Residue swaps in a 93-residue minibinder against a bacterial Cache type 2 domain-containing protein

The target is a Cache type 2 domain-containing protein from Bacteria.

Target sequence: MFKKIFLSMLLLLFAAGSASAQGYGIGTPLEAKKMVELAEAYIKANGEERALQEFKKPNGKFQWRDLYVFAYDLKGVMMAHPNAKLIGRNLYNEPDSKGKLFRKDIVDLANSRGSGWVDYVYDNPMTRQEEAKITYFQKVGDLIIACGAYLP
Starting binder sequence: MVTLKELAELKGMSEEELKEKYSEEQIKISQIFAQVKKELVEEYGYDGKGDVVFFQIDGHAFAQPMPDDKELAAKWFKKFDKLHDKYKKGELQ

Co-folded model of the target and the binder:
């Protein structure tokens, strides 16, 4: 029984001394959506408070390369983000540098449709450059969880 | 708990080769991954399939197939965090 189970799966160990050296800047939209789906499963498993702690954790389970999960409450208050200065702020009406109210779009669509995609420009914390970003979001309980891919 | 011997068999390596290639911490976390999969198979009939996801755990990167089914993925996270918390407290084996 154990051999059959484990023969169908090979655990890949990466001997990565630093993830930033090996995978810098290579998140895809499909990976971003998968991160949101796994974040939903994590909330179901561990509750919102532990999940928010994990989302905020530098180099935690929900941060890989330039992908990171972030979360709003249902009114647009930032609940988890790699930039700790944003946490606790209501960003509903704050536009991107091109005037797009992308957070309003996320909050409104999450509340009306449950999930979706939004595109905007945003600072990439790994390159420290403003880049095009496409973000998948999903309403989960009292949170809107999201993850975006920076577009080359 | 999945043993070092069992992990070595899963990876097609000797125990000595594993210890040469990976740190003790990487090996222990890999044993936790294998144990969680074993429990999901045994308790829920998980088939071991799913998209490969990369996790950063304790400063190391791991490639891990994750269940596509949302309920199995939740059970996976619950079991993983329980064992990993025990490991970090020095209470696992």
């Amino acid at each position: 029984m154990f051999k059959k189970i484990f023969l169908s799966m090979l655990l890949l160990l990466f001997a990565a001394g630093s993830a930033s050296a090996q995978g810098y800047g290579i998140g895809t939209p499909l990976e971003a959506k998968k991160m949101v789906e796994l974040a939903e499963a994590y909330i179901k498993a561990n509750g919102e408070e532990r999940a928010l702690q994990e989302f905020k954790k530098p180099n935690g389970k929900f941060q890989w390369r330039d992908l990171y999960v972030f979360a709003y409450d249902l009114k647009g208050v930032m609940m988890a983000h790699p930039n700790a200065k944003l946490i606790g702020r209501n960003l509903y009406n704050e536009p991107d540098s091109k005037g797009k109210l992308f957070r309003k779009d996320i909050v409104d669509l999450a509340n009306s449709r449950g999930s979706g995609w939004v595109d905007y420009v945003y600072d990439n914390p790994m390159t420290r450059q403003e880049e095009a970003k496409i973000t998948y979001f999903q309403k989960v309980g009292d949170l809107i969880i999201a993850c975006g891919a920076y577009l080359p | 708990m999945v043993t070092l011997k069992e992990l070595a068999e899963l990876k097609g390596m000797s125990e000595e080769e594993l210890k040469e290639k990976y740190s003790e911490e990487q090996i222990k976390i890999s044993q936790i991954f294998a144990q969680v999969k074993k429990e999901l198979v045994e308790e829920y009939g998980y088939d071991g399939k799913g998209d490969v996801v990369f996790f950063q755990i304790d400063g190391h990167a791991f490639a891990q197939p994750m269940p596509d089914d949302k309920e199995l993925a939740a059970k996976w996270f619950k079991k993983f965090d329980k064992l990993h918390d025990k490991y970090k407290k020095g209470e696992l084996q």

Every structure and every binding effect described here is a computer prediction; nothing was measured.

After Q56T, the binder is predicted to show a loss in affinity relative to the parent, meaning the best design so far, here the starting one. Q56 sits on the binder's first strand, where its side chain packs on target residues N59 and W64 and hydrogen-bonds to the backbone of Q63. T56 keeps only the packing on N59. Away from the swap, binder K37 also loses its hydrogen bond to the backbone of target I5. Threonine is shorter and has no amide group, which probably explains the lost contacts at position 56. The parent is kept.

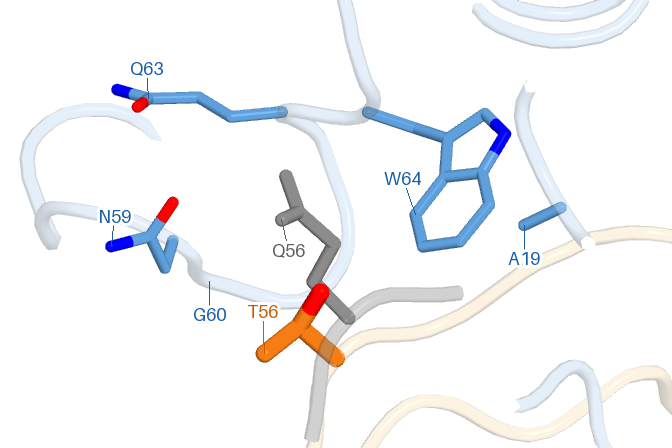
Close-up of Q56T, with the old side chain in gray, the new one in orange and target residues including N59, Q63 and W64 in blue. Only one of the repeated predictions is pictured each time, with dashes for its possible hydrogen bonds; the text follows the consensus of the predictions, so the two can differ.

Binding to the target under A74Y and K78W, introduced together, is predicted to be severely impaired. Both positions lie on the binder's fourth helix. In the parent, A74 packs on target A41 and K44, while K78 makes only slight contact with A45 and N46. With both swaps in place, the model finds no dependable placement for the binder, so no new contacts can be read. Two bulky aromatic side chains may be too large for this surface, but this design cannot say which one does the harm. The parent stays.

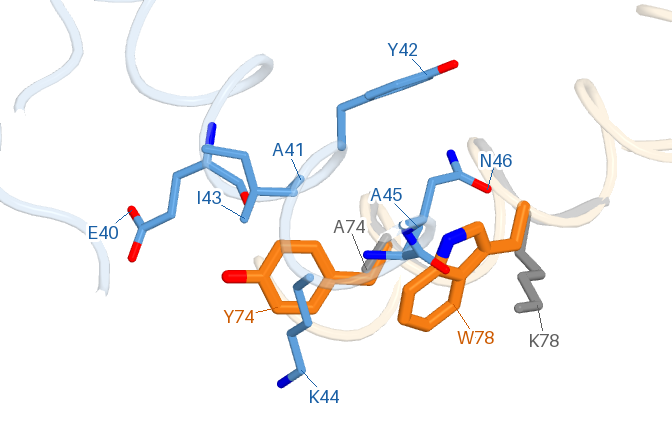
Close-up of A74Y and K78W, laid onto the earlier design's pose, with target residues including A41, K44, A45 and N46.

For the binder in complex with the target, the variant carrying Q56A and K70R is predicted to be a strongly affinity-reducing change. Q56 makes the contacts with N59, W64 and the Q63 backbone already described. K70, on the fourth helix, packs on target E40 and forms a salt bridge with it. The variant's pose is too uncertain to show what replaces these contacts. Arginine keeps the positive charge at position 70, whereas alanine removes the amide at position 56, so the second loss is the likelier problem. The pair was not separated, however. The parent is unchanged.

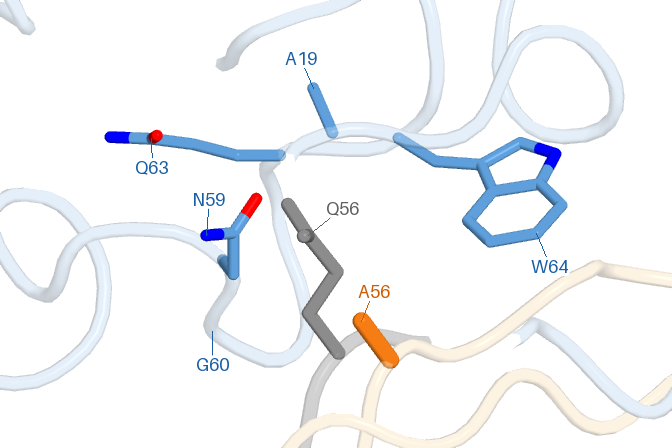
Close-up of Q56A, with target residues including N59, Q63 and W64.

When Y22L is introduced, the complex with the target is predicted to be no different in strength. Y22, in a binder loop, packs on target L13 and hydrogen-bonds to its backbone. L22 makes no lasting contact with the target, the pose shifts, and K37 loses both its hydrogen bond to the I5 backbone and its packing on M9. That so much contact can go at so little predicted cost suggests that this edge of the interface contributes little. A tie does not displace the parent.

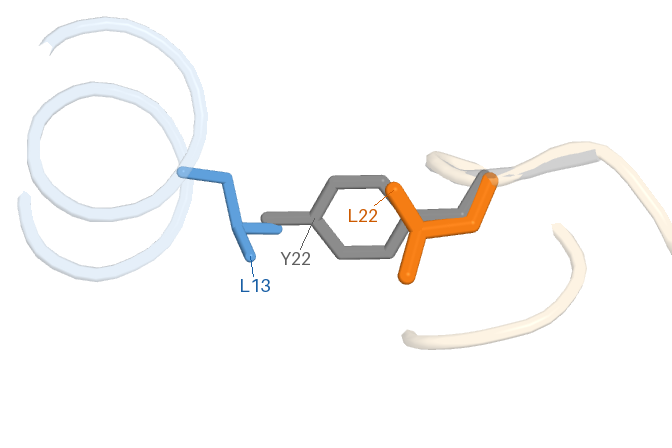
Close-up of Y22L, with the old binder laid onto the new pose and target residue L13 drawn.

Entry note: the A74F variant of this binder is predicted to bind the target far less tightly than the parent. Here the alanine that packs on target A41 and K44 is replaced on its own, and again the model cannot place the binder with confidence. Phenylalanine is much larger than alanine, so crowding against the target is a reasonable inference. The result shows that a large aromatic residue at position 74 is enough, without any second swap, to bring a large predicted loss. The parent remains in place.

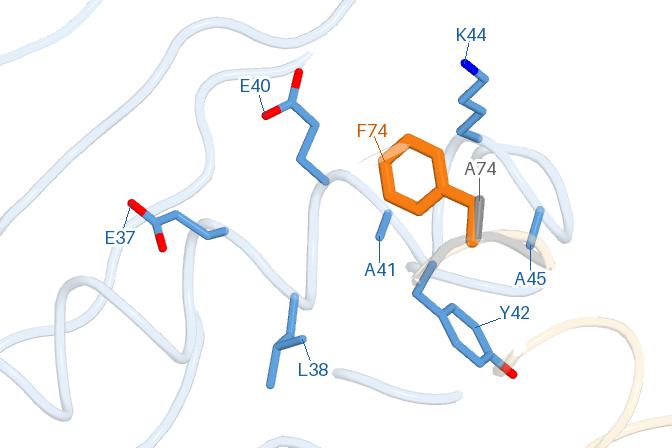
Close-up of A74F, laid onto the earlier design's pose, with target residues including A41 and K44.

Against the parent, Q56N is predicted to leave the binder a better binder. N56 keeps everything Q56 had: packing on target N59 and W64, and the hydrogen bond to the backbone of Q63. Elsewhere, binder E71 now packs on target K44. Asparagine carries the same amide group on a shorter side chain, which probably lets it hold these contacts where threonine did not. Why it should surpass glutamine is less clear from the contacts. This design becomes the new parent.

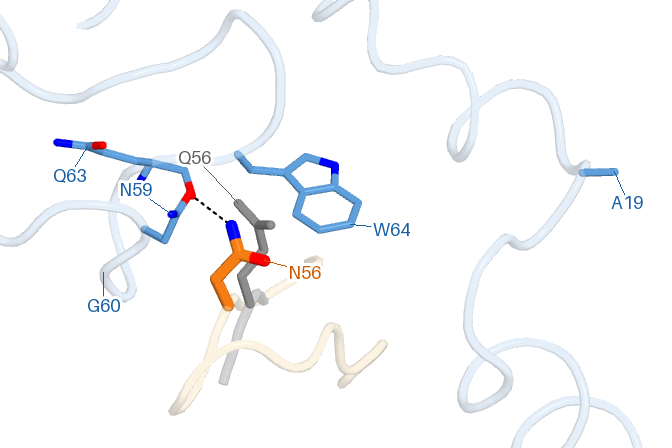
Close-up of Q56N, with target residues including N59, Q63 and W64.

After K37E, the binder is predicted to show a gain in affinity over the parent. Position 37 is on the third helix, and in the current parent its lysine only grazes target F6. E37 instead hydrogen-bonds to target S8 and packs on M9. A polar side chain that finds a hydrogen-bonding partner is a plausible source of the gain. The swap is carried forward, so the parent now holds N56 and E37.

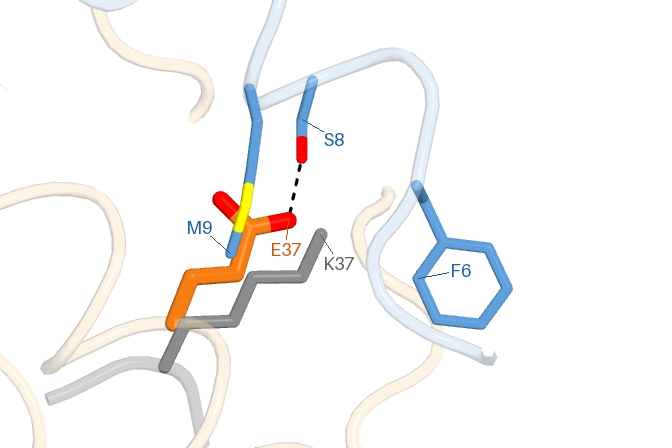
Close-up of K37E, with target residues F6, S8 and M9.

Binding to the target under D51Y and P65I together is predicted to be severely impaired. D51, in a loop, forms a salt bridge with target K34, and P65, on the second strand, lies lightly against S8. The modelled pose of the variant is not reliable enough to list its contacts. Tyrosine has no negative charge to offer K34, which may be part of the loss, but the effect of P65I cannot be separated from it. The parent is retained.

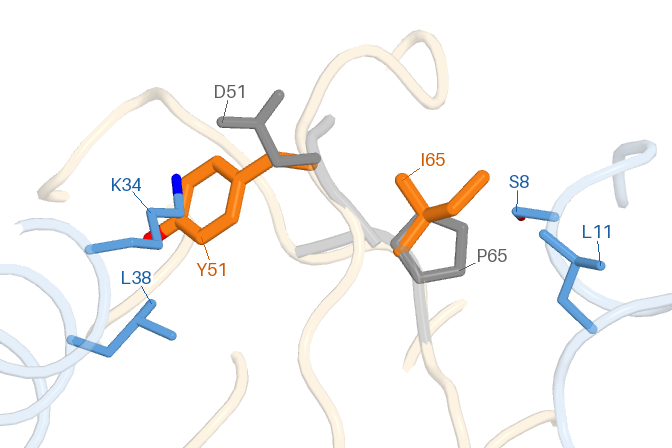
Close-up of D51Y and P65I, laid onto the earlier design's pose, with target residues S8, L11, K34 and L38.

For the binder in complex with the target, the D81N variant is predicted to be an affinity-reducing change. D81, on the fourth helix, hydrogen-bonds to target Y42 and N46, packs on Y42 and R50, and forms salt bridges with R50 and K61. N81 keeps the hydrogen bonds and the packing but loses both salt bridges. The two side chains are nearly the same size, so the missing negative charge is the likely cause. The parent keeps D81.

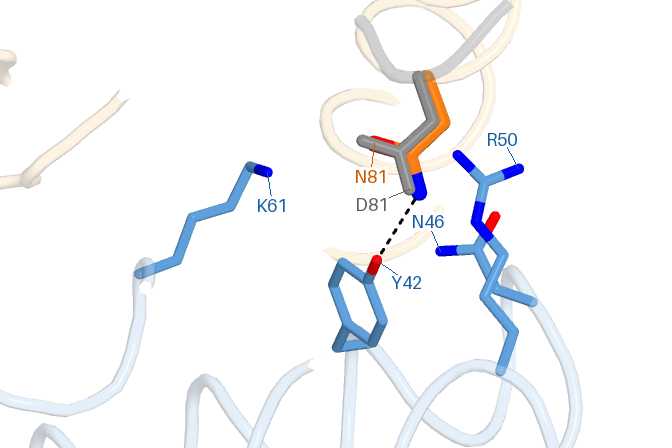
Close-up of D81N, with target residues Y42, N46, R50 and K61.

When F55E and P65S are introduced, the complex with the target is predicted to be much weaker. F55, on the first strand, packs on target K61; P65 again has only a light contact with S8. A glutamate might be expected to pair with the positive charge of K61, yet the model gives no trustworthy pose in which to look for that. The contacts therefore leave the loss unexplained, and the two swaps are not told apart. The parent does not change.

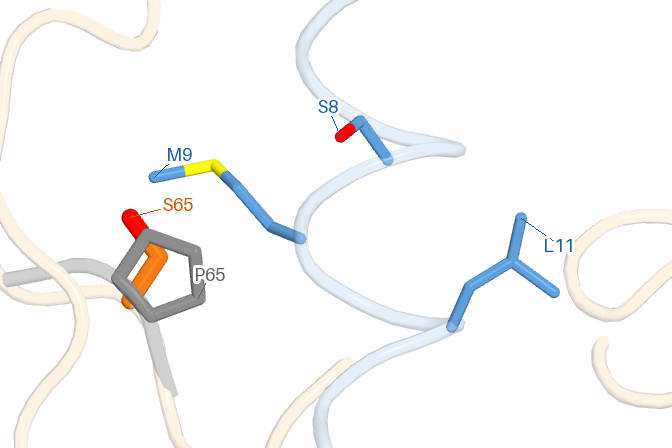
Close-up of P65S, with target residues S8, M9 and L11.

Entry note: the variant of this binder with Y22L and S30A is predicted to bind the target more tightly than the parent. Y22 packs on target L13 in this parent, and L22 has no steady contact. S30, on the third helix, lightly touches L13, while A30 lightly touches M9 in a shifted pose. These contacts do not explain a gain. Y22L alone made no predicted difference in the starting design, so S30A may matter, but S30A was never tried by itself. Both swaps are carried forward.

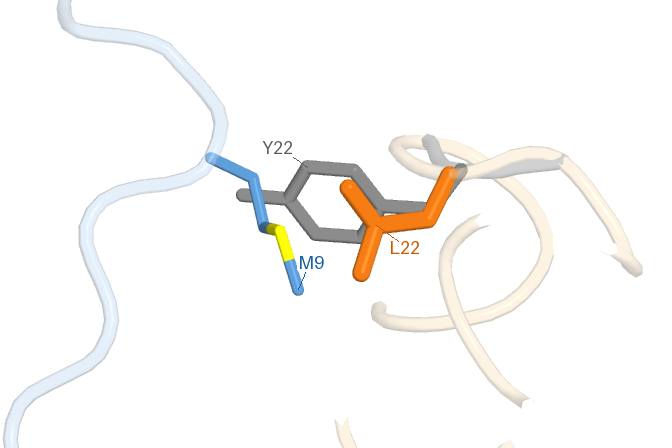
Close-up of Y22L, with the old binder laid onto the new pose and target residue M9 drawn.

Against the parent, I57L and K78L together are predicted to leave the binder a much poorer binder. I57, on the first strand, packs on target K61, and L57 does the same. K78 now packs on target A45 and hydrogen-bonds to its backbone; L78 only brushes A45 and N46. The pose shifts, A74 loses its packing on K44, and F77 loses its packing on K61. Leucine cannot make the hydrogen bond that lysine made, so K78L is the likelier culprit, though the pair was not split. The parent stands.

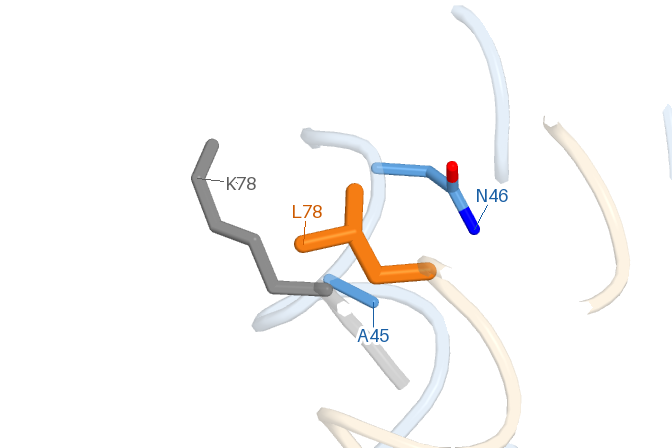
Close-up of K78L, with target residues A45 and N46.

After M66D, the binder is predicted to show a large loss in affinity relative to the parent. M66, in a loop, packs on target L38, whereas D66 makes only marginal contact with K34 and L38. Other contacts go too: F55 with K61, A74 with A41, and the salt bridge between D68 and K34. A charged side chain is a poor substitute for a hydrophobic one against leucine, which probably accounts for part of the loss. The parent keeps M66.

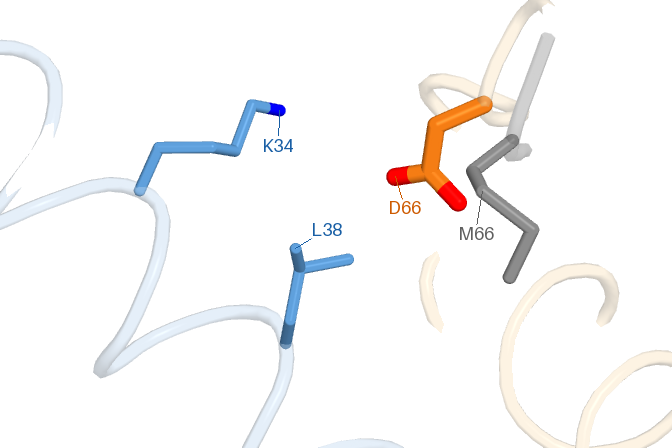
Close-up of M66D, with target residues K34 and L38.

Binding to the target under G48A is predicted to be preserved. G48 lies in a loop and has no steady contact with the target, and neither does A48. The pose shifts and the salt bridge between D51 and target K34 disappears, yet the predicted strength holds. That salt bridge may therefore matter less than its charges suggest. With no gain, the parent is kept.

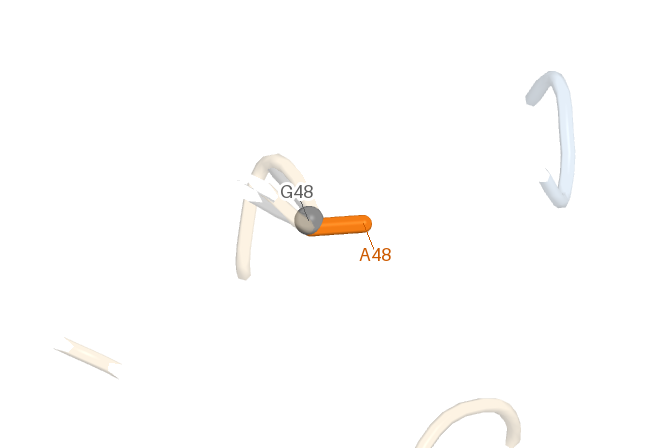
Close-up of G48A, with the old binder laid onto the new pose and no target residue close enough to be drawn.

For the binder in complex with the target, the A63L variant is predicted to be a strongly affinity-reducing change. A63, on the second strand, only skims target S8 and L11. L63 does gain packing on F14, but the pose shifts, and packing is lost between V53 and K34, and between W64 and both N56 and A61. The larger side chain probably displaces its neighbors, costing more than it adds. The parent keeps A63.

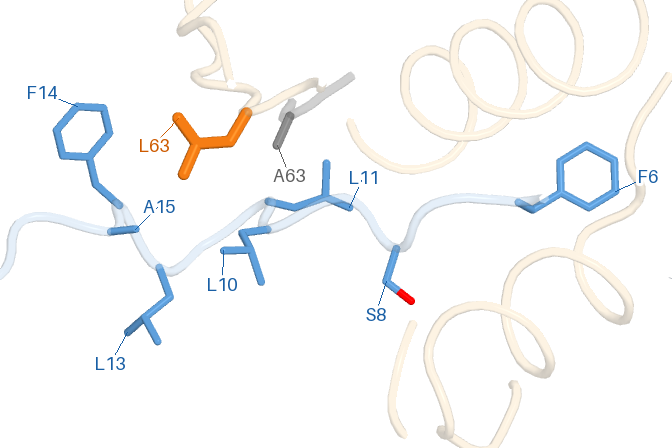
Close-up of A63L, with target residues including S8, L11 and F14.

When F77Y is introduced, the complex with the target is predicted to be much weaker. F77, on the fourth helix, packs on target L38, A41, Y42, K61 and F62. With Y77 the model no longer settles on a credible pose. Tyrosine adds a polar hydroxyl to a side chain with largely hydrophobic surroundings, a likely though unproven reason. The parent is unchanged.

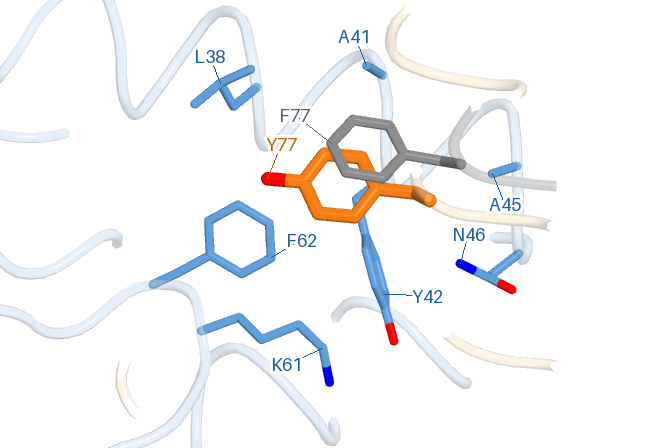
Close-up of F77Y, with target residues including L38, A41, Y42, K61 and F62.

The best design overall is thus the one carrying Q56N, K37E, Y22L and S30A, predicted to bind far more tightly than the starting design.

Final binder sequence: MVTLKELAELKGMSEEELKEKLSEEQIKIAQIFAQVEKELVEEYGYDGKGDVVFFNIDGHAFAQPMPDDKELAAKWFKKFDKLHDKYKKGELQ

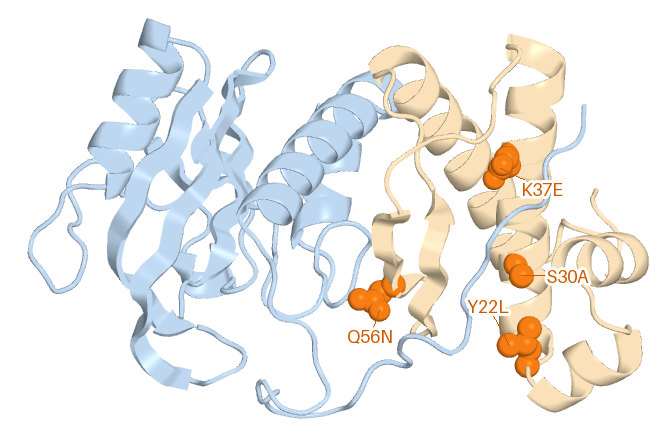
The whole final complex, with the target in pale blue, the binder in pale orange and the side chains that differ from the start as orange spheres.

Taken together, the predictions favor a binder whose fourth helix and first strand carry most of the interface. Position 77 calls for phenylalanine against L38, A41, Y42, K61 and F62, and position 81 for an acid facing R50 and K61. Position 74 should stay small: phenylalanine alone is predicted to be very costly there. Position 56 favors a side-chain amide, asparagine over glutamine, to reach the Q63 backbone and W64. Position 66 favors a hydrophobic residue against L38, and position 63 a small one. Glutamate suits position 37 better than lysine, although its contacts vary: in the final model it packs on I5. Lysine at position 78 looks worth keeping, but both swaps there came with another change, as did those at positions 51, 55 and 65. Positions 22 and 48 appear tolerant of the swaps tried. The main things to avoid are bulk where the binder fits closely, lost negative charge beside R50 and K61, and charge against L38.